Side-chain substitutions in a minibinder against a Megamonas flavodoxin-like protein

The surface covered by this binder, on a flavodoxin-like domain-containing protein from Megamonas, had two parts. A helical stretch displayed polar and hydrophobic side chains, and neighboring loops carried a pair of tryptophans and a run of glycines. The binder was an 80-residue miniprotein.

Target sequence: MSNTLIVYYSHSGNTRKMAKIIAEQLHADCLEIISQKPYPQAYNAVVNQAKHEISQNYQPDIKDIQIDLNKYSTIFIGSPNWWSTIAPPILTFIMQNQNHLINKEVIPFCTHGGGGFGHIPQDIKKLCPQSKILTGLASYDNTASNTDIHKWLTKINIL

Starting binder: MKFKFNELSDEFINRVLDVAEEKHPELIKKNPDPDGPGLIKIEKAKSKEEALEVLKEYFENGYPPKVAKARLEVFEEVLK

Computed backbone of the complex, before any changes:
């Protein structure tokens, strides 16, 4: 039985790959957040739709969560960096579950095309003011490695 | 077609993406996750020069020097 859950949204698979490495090293459960309506395939369309949704704090519908969050004391929250922040399906997850994040350790992680973490840690802290936000990891594209993740998890005393 | 330096319209973003593909296709690759140039901060810029400086700092922190320069050149072209 694990005290740790890896929650993530992934559009292209990069964040899913990173989440699976974290979960394997920690023997943690995973929860993939899935939007009810998928984002478009065309790159320009996703860029513009994400811009509009983020600027309006839009919360797209997500598929029902079948996991009891109260079982976990440590929650990783993973997202691609979309416009320097979390993707809107992760916003929906956090807003629907704020009460279940109180007094938990929350660790952000992201994948990015060059923008790094952006404001993701600060935005998660604002959304989860009663959580302990630990130092996260931002990984370029699909390059997250077992070694880098292991070093990170050791440094923050999760391993 | 002249774009305001601090309004990120769909047309502006499409022009940025098109110029990047046209001028620097080997250095600026489309990320399958939309990093969305990371530019929300330029909406608060008070001049084109301030917007370009914010972009320069943003790109230099996130990209190798040649890629950062290429990305900045795209915005310089779009905002001419």
């Amino acid at each position: 039985m694990s005290n740790t859950l890896i929650v993530y949204y992934s559009h292209s698979g990069n964040t899913r790959k990173m989440a699976k490495i974290i979960a394997e090293q920690l023997h943690a459960d995973c929860l993939e957040i899935i939007s009810q309506k998928p984002y478009p395939q065309a790159y320009n369309a996703v860029v513009n739709q994400a811009k509009h949704e983020i600027s309006q704090n839009y919360q797209p519908d997500i598929k029902d969560i079948q996991i009891d969050l109260n079982k976990y004391s440590t929650i990783f929250i993973g997202s691609p960096n979309w416009w320097s922040t979390i993707a809107p399906p992760i916003l929906t997850f956090i807003m629907q579950n704020q009460n279940h994040l109180i007094n938990k350790e929350v660790i952000p992680f992201c994948t990015h095309g060059g923008g790094g973490f952006g404001h993701i840690p600060q935005d998660i802290k604002k959304l989860c003011p009663q959580s302990k936000i630990l130092t996260g990891l931002a990984s370029y594209d699909n390059t997250a490695s077992n070694t880098d993740i292991h070093k990170w998890l050791t440094k923050i005393n999760i391993l | 077609m002249k774009f305001k330096f601090n309004e990120l319209s769909d047309e502006f973003i499409n022009r940025v993406l098109d110029v990047a593909e046209e001028k620097h296709p080997e250095l600026i690759k489309k990320n399958p996750d939309p990093d969305g140039p990371g530019l929300i901060k330029i909406e608060k810029a008070k001049s084109k020069e301030e917007a370009l400086e914010v972009l320069k700092e943003y790109f230099e922190n996130g990209y190798p020097p040649k890629v950062a320069k290429a990305r900045l050149e795209v915005f310089e072209e779009v905002l001419k």

All structures, and the binding outcomes judged from them, were computed rather than measured. Each candidate was made from and compared with the template, the best design up to that point. Residues belong to the binder unless assigned to the target.

1. Y63R, in the loop after helix 3, ranked lower than the starting template. The tyrosine had hydrogen-bonded to the backbone of target G113 and lain against target G113 and G114. Arginine kept only the contact with target G114, so the lost hydrogen bond and packing probably explained the decline.

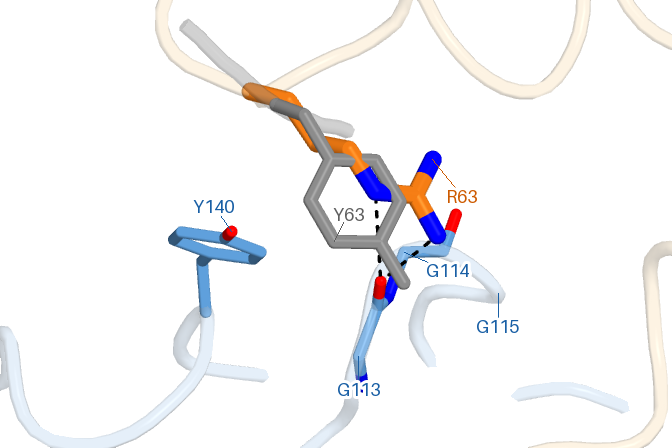
Y63R near target G113, G114 and G115, with the old binder overlaid on the new pose, the old side chain gray, the new one orange and target residues blue. Dashes in these pictures mark polar contacts in a single prediction; the description keeps to bonds found in a majority of the models.

2. The loop substitution D33Y was predicted to be deleterious. Aspartate had formed a hydrogen bond with target S12 and touched target P80, whereas tyrosine engaged target Y43. Nearby, P34 lost target V46 and D35 lost its bond to target G114, suggesting that the bulky ring displaced the loop.

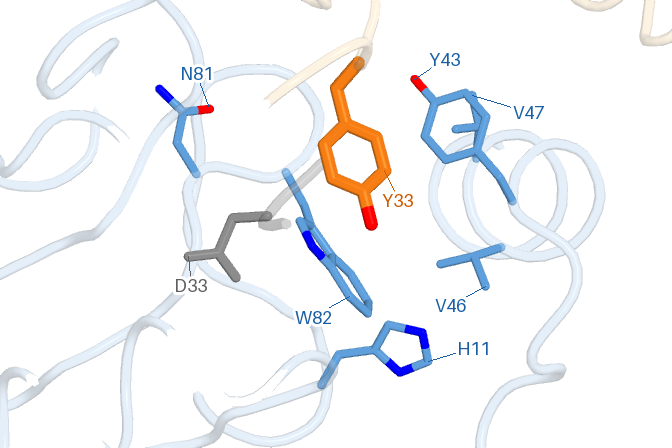
D33Y among target H11, Y43 and W82, with the old binder overlaid on the new pose.

3. I13W/D35S scored below the template. In helix 1, I13 had rested against target N48, K51 and W83, while the loop residue D35 had bonded to the backbone of target G114 and G115. The candidate could not be placed reliably, and the effect of enlarging one side chain could not be separated from that of neutralizing the other.

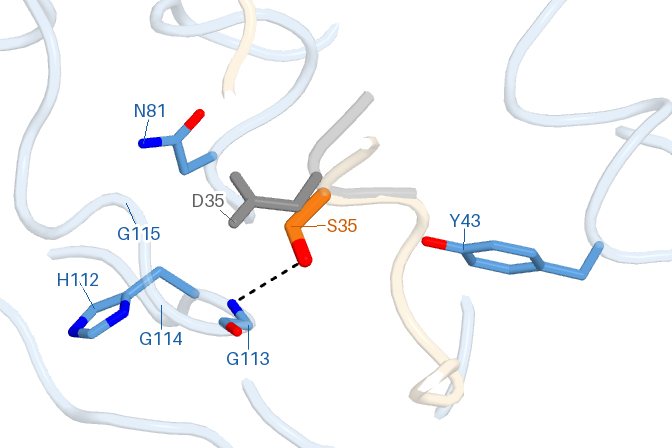
D35S near target N81, G113, G114 and G115.

4. I13V ranked higher and became the template. Valine touched the same target residues as isoleucine: N48, K51 and W83. A branched hydrophobic side chain with one carbon fewer may have fitted more comfortably, but the contacts alone did not explain the gain.

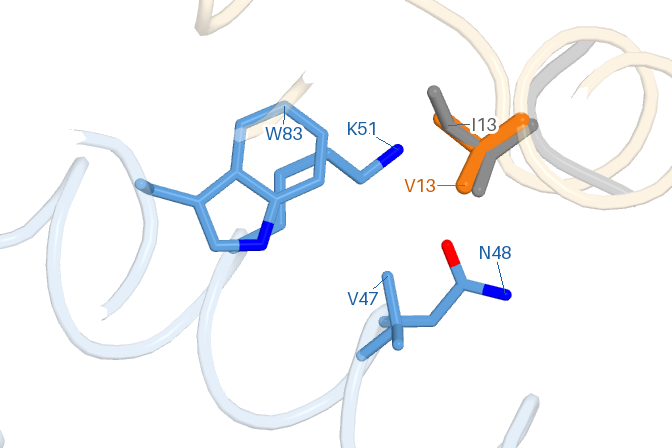
I13V beside target V47, N48, K51 and W83.

5. R71H, in helix 4, scored far below the template. Arginine had hydrogen-bonded to the backbone of target G113, while histidine made no persistent contact, probably for lack of reach. New contacts elsewhere, including a backbone bond between D35 and target W83, did not compensate, and V13 and K30 also lost packing.

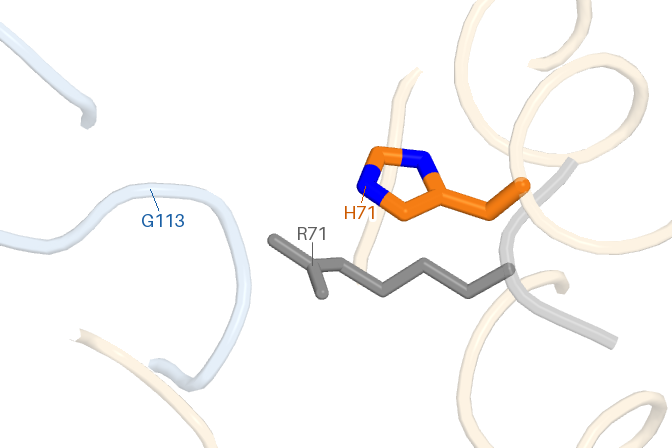
R71H and target G113.

6. D10S, in helix 1, was predicted to be strongly deleterious. Aspartate had formed a salt bridge with target K51 and a hydrogen bond with target H52, while touching target N48. With serine, the binding mode became uncertain. A short, neutral hydroxyl group apparently could not replace the carboxylate beside this lysine and histidine.

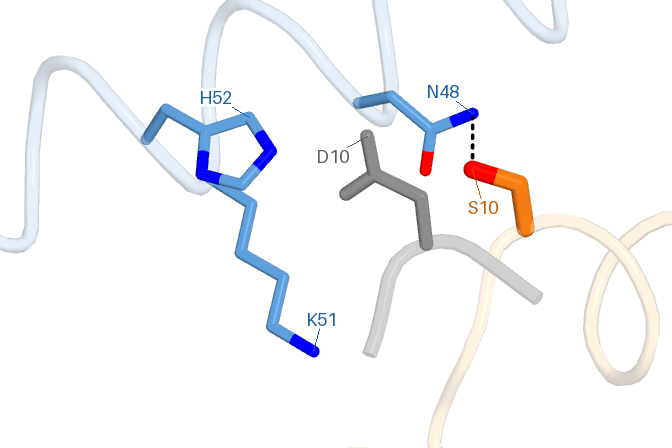
D10S with target N48, K51 and H52.

7. G36M/I40L was predicted to be beneficial, and both substitutions joined I13V in the template. G36, in the loop, and I40, in helix 2, had only grazed the target. Now M36 nestled against target V47 and W83, L40 also met target W83, and D35 gained packing and a backbone hydrogen bond with target N81. Better burial of the indole ring was a plausible cause, although neither substitution was tested alone.

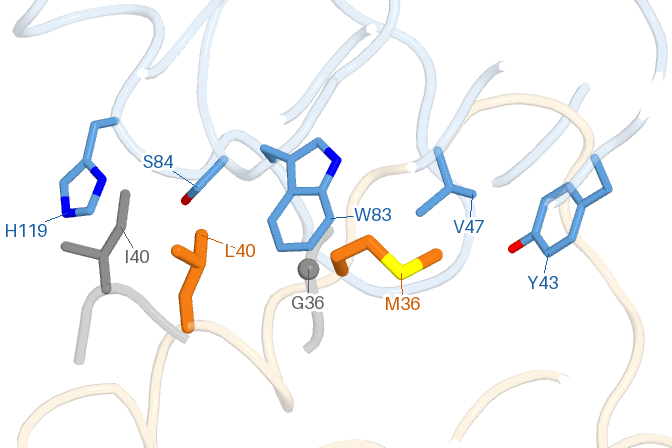
G36M/I40L around target V47, W83 and S84.

8. D10H ranked far lower than the new template. No dependable pose emerged in place of the one in which aspartate engaged target N48, K51 and H52. Histidine can form hydrogen bonds, but it is larger and lacks the negative charge, so the result was consistent with a need for the salt bridge.

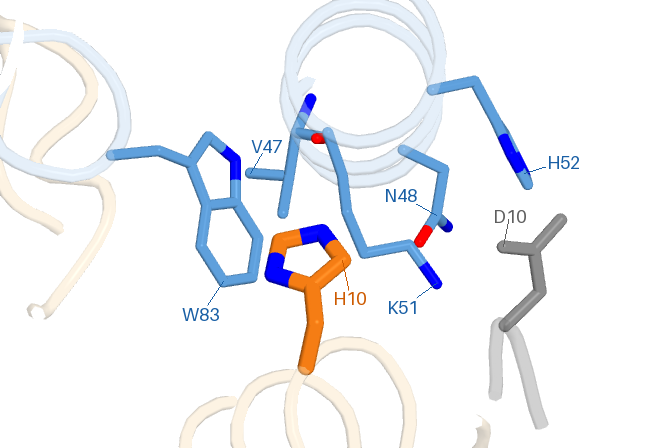
D10H near target N48, K51 and H52, with the variant overlaid on the earlier design's pose.

9. With D18P, in helix 1, the candidate scored far below the template. The hydrogen bond from aspartate to target N44 disappeared, and proline found no lasting partner. D10 also lost packing against target N48 and H52, as did K30 against target Y43. Proline lacks the amide hydrogen that helices rely on, so distortion of helix 1 may have spread the damage.

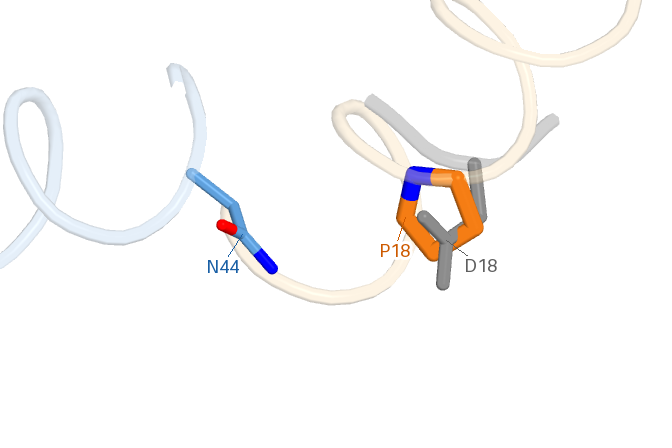
D18P and target N44.

10. D10E/K30M ranked lower. Glutamate still touched target N48 but lost the salt bridge to target K51 and the hydrogen bond to target H52. In the loop, methionine lay against target Y43 as lysine had, and N31 and Y58 gained hydrogen bonds elsewhere. The longer acid may have misplaced its carboxylate, though a contribution from K30M could not be excluded.

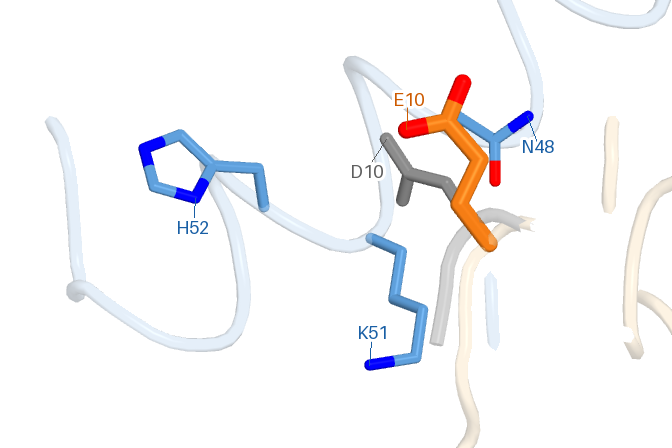
D10E beside target N48, K51 and H52.

11. D10R/P34L was predicted to be strongly deleterious. The loop residue P34 had fitted against target V47 and W82 and shared a backbone hydrogen bond with target W83. Leucine may have loosened that loop, and arginine may have repelled target K51. With two substitutions and an unresolved pose, either or both could have been responsible.

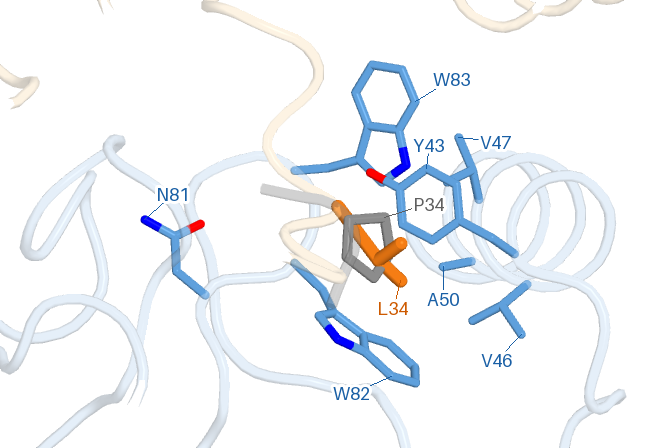
P34L among target V47, W82 and W83.

12. L40E ranked far lower. Glutamate traded the packing of leucine against target W83 for a hydrogen bond to target S84, and D18, D33 and D35 lost interactions with target N44, W82 and N81, respectively. The new bond probably could not repay the cost of replacing nonpolar cover on the indole with a charge.

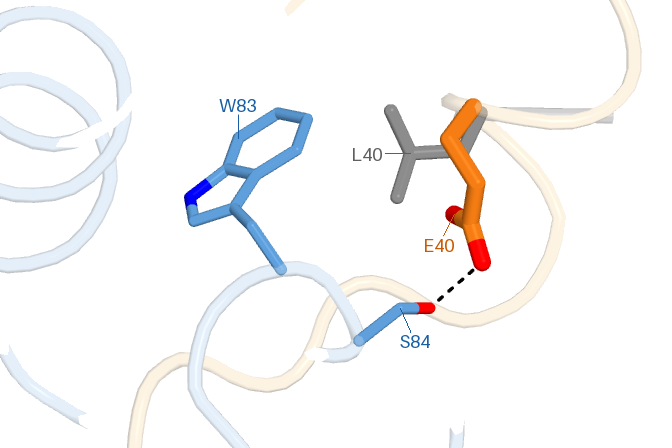
L40E next to target W83 and S84.

13. V13E/P37L scored far below the template. V13 had touched target W83, and P37, in helix 2, had sat against target G115. The candidate's placement was too uncertain to interpret. A charge beside the tryptophan and a larger side chain against the glycine were both possible liabilities, but neither was isolated.

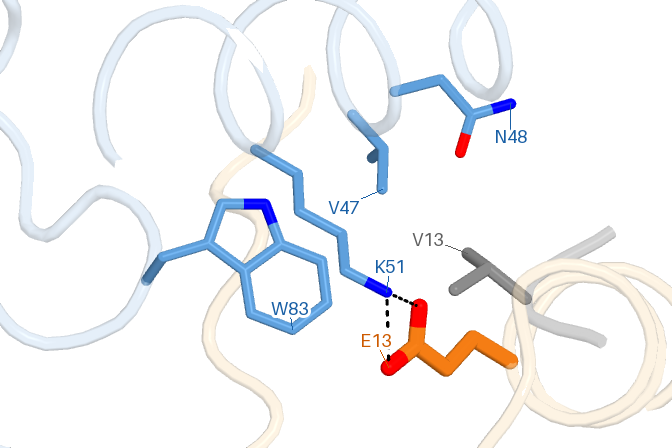
V13E near target V47, N48, K51 and W83.

14. S9M, in the loop before helix 1, was predicted to be strongly deleterious. Methionine leaned on target K51, which serine had scarcely reached. However, L8 lost its backbone hydrogen bond to that lysine, and D10 lost packing against target N48 and H52. The added contact seemed to come at the expense of more valuable ones on either side.

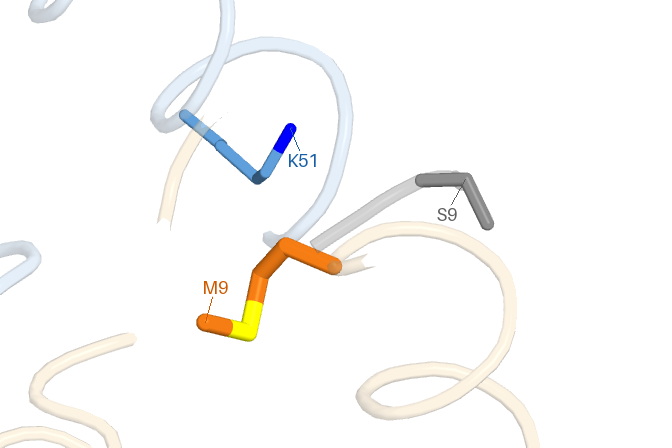
S9M and target K51.

15. The D35F candidate ranked far lower. Aspartate had hydrogen-bonded to the backbone of target G113, G114 and G115, and through its own backbone to target N81. Phenylalanine held no consistent contact, and K30 and N31 lost interactions as well. Glycine-rich loops often cradle anions with their amide groups, which would explain why a large nonpolar ring was a poor replacement.

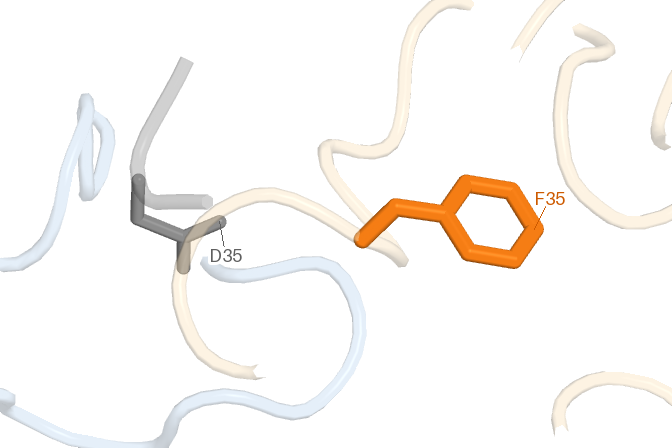
D35F, with the old binder overlaid on the new pose and no target residue near enough to draw.

16. D10Y scored far below the template. The aspartate's links to target K51 and H52 gave way to a complex with no well-defined arrangement. As with serine and histidine, hydrogen-bonding capacity without a negative charge appeared insufficient.

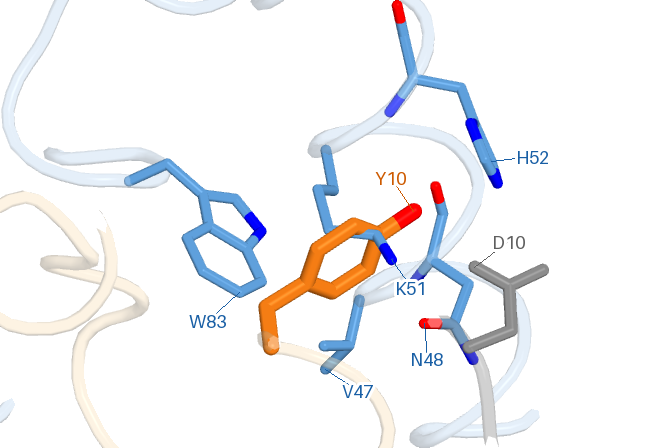
D10Y near target N48, K51 and H52, with the variant overlaid on the earlier design's pose.

17. Y63R, now made on the I13V/G36M/I40L template, ranked higher and was retained. Here tyrosine only brushed target G114 and no longer had the hydrogen bond that candidate 1 had sacrificed, so replacing it probably cost less. Arginine made no stable target contact, however, leaving the gain itself unexplained.

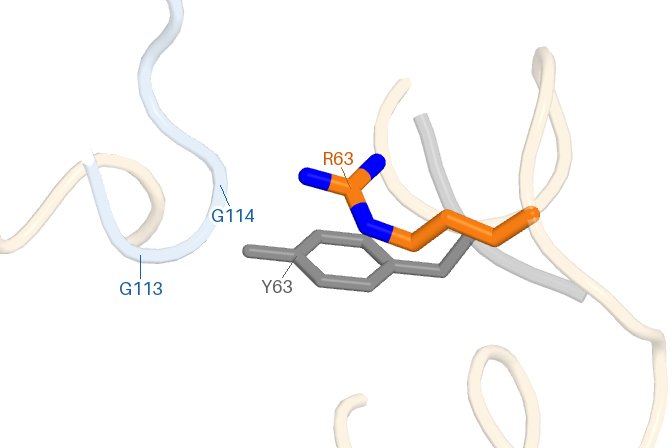
Y63R with target G113 and G114.

The best design overall was candidate 17, carrying I13V/G36M/I40L/Y63R. It ranked far higher than the starting binder, and its interface was predicted with confidence.

Final binder: MKFKFNELSDEFVNRVLDVAEEKHPELIKKNPDPDMPGLLKIEKAKSKEEALEVLKEYFENGRPPKVAKARLEVFEEVLK

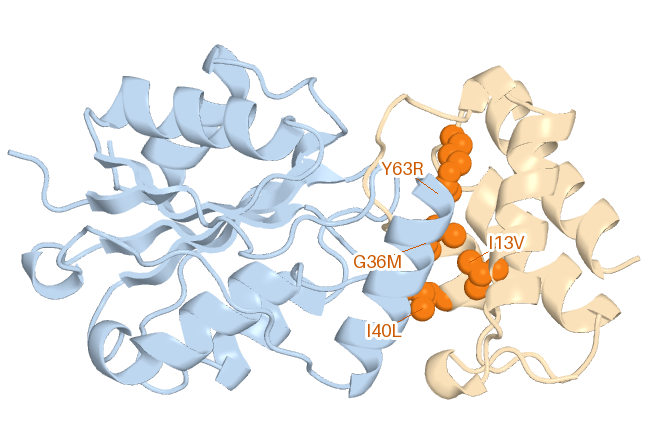
The whole final complex, with the target pale blue, the binder pale orange and side chains that differ from the start as orange spheres.

The predictions favored two compact acidic anchors: D10 against target K51 and H52, and D35 against the backbone of target G113 to G115. Polar support came from N14 and D18 at target N44 and from D33 at target S12 and W82, and arginine was preferred to histidine at position 71. Around target V47 and W83, the models favored nonpolar side chains, supplied by P34 and the M36/L40 pair, with valine preferred to isoleucine at nearby position 13.

The predictions argued against replacing either anchor, introducing aromatic rings at positions 33 or 35, placing proline in helix 1 at position 18, putting an acid at position 40, or enlarging S9 to methionine. Position 63 depended on its background, with arginine favored only in the template where tyrosine had already lost its hydrogen bond to the target.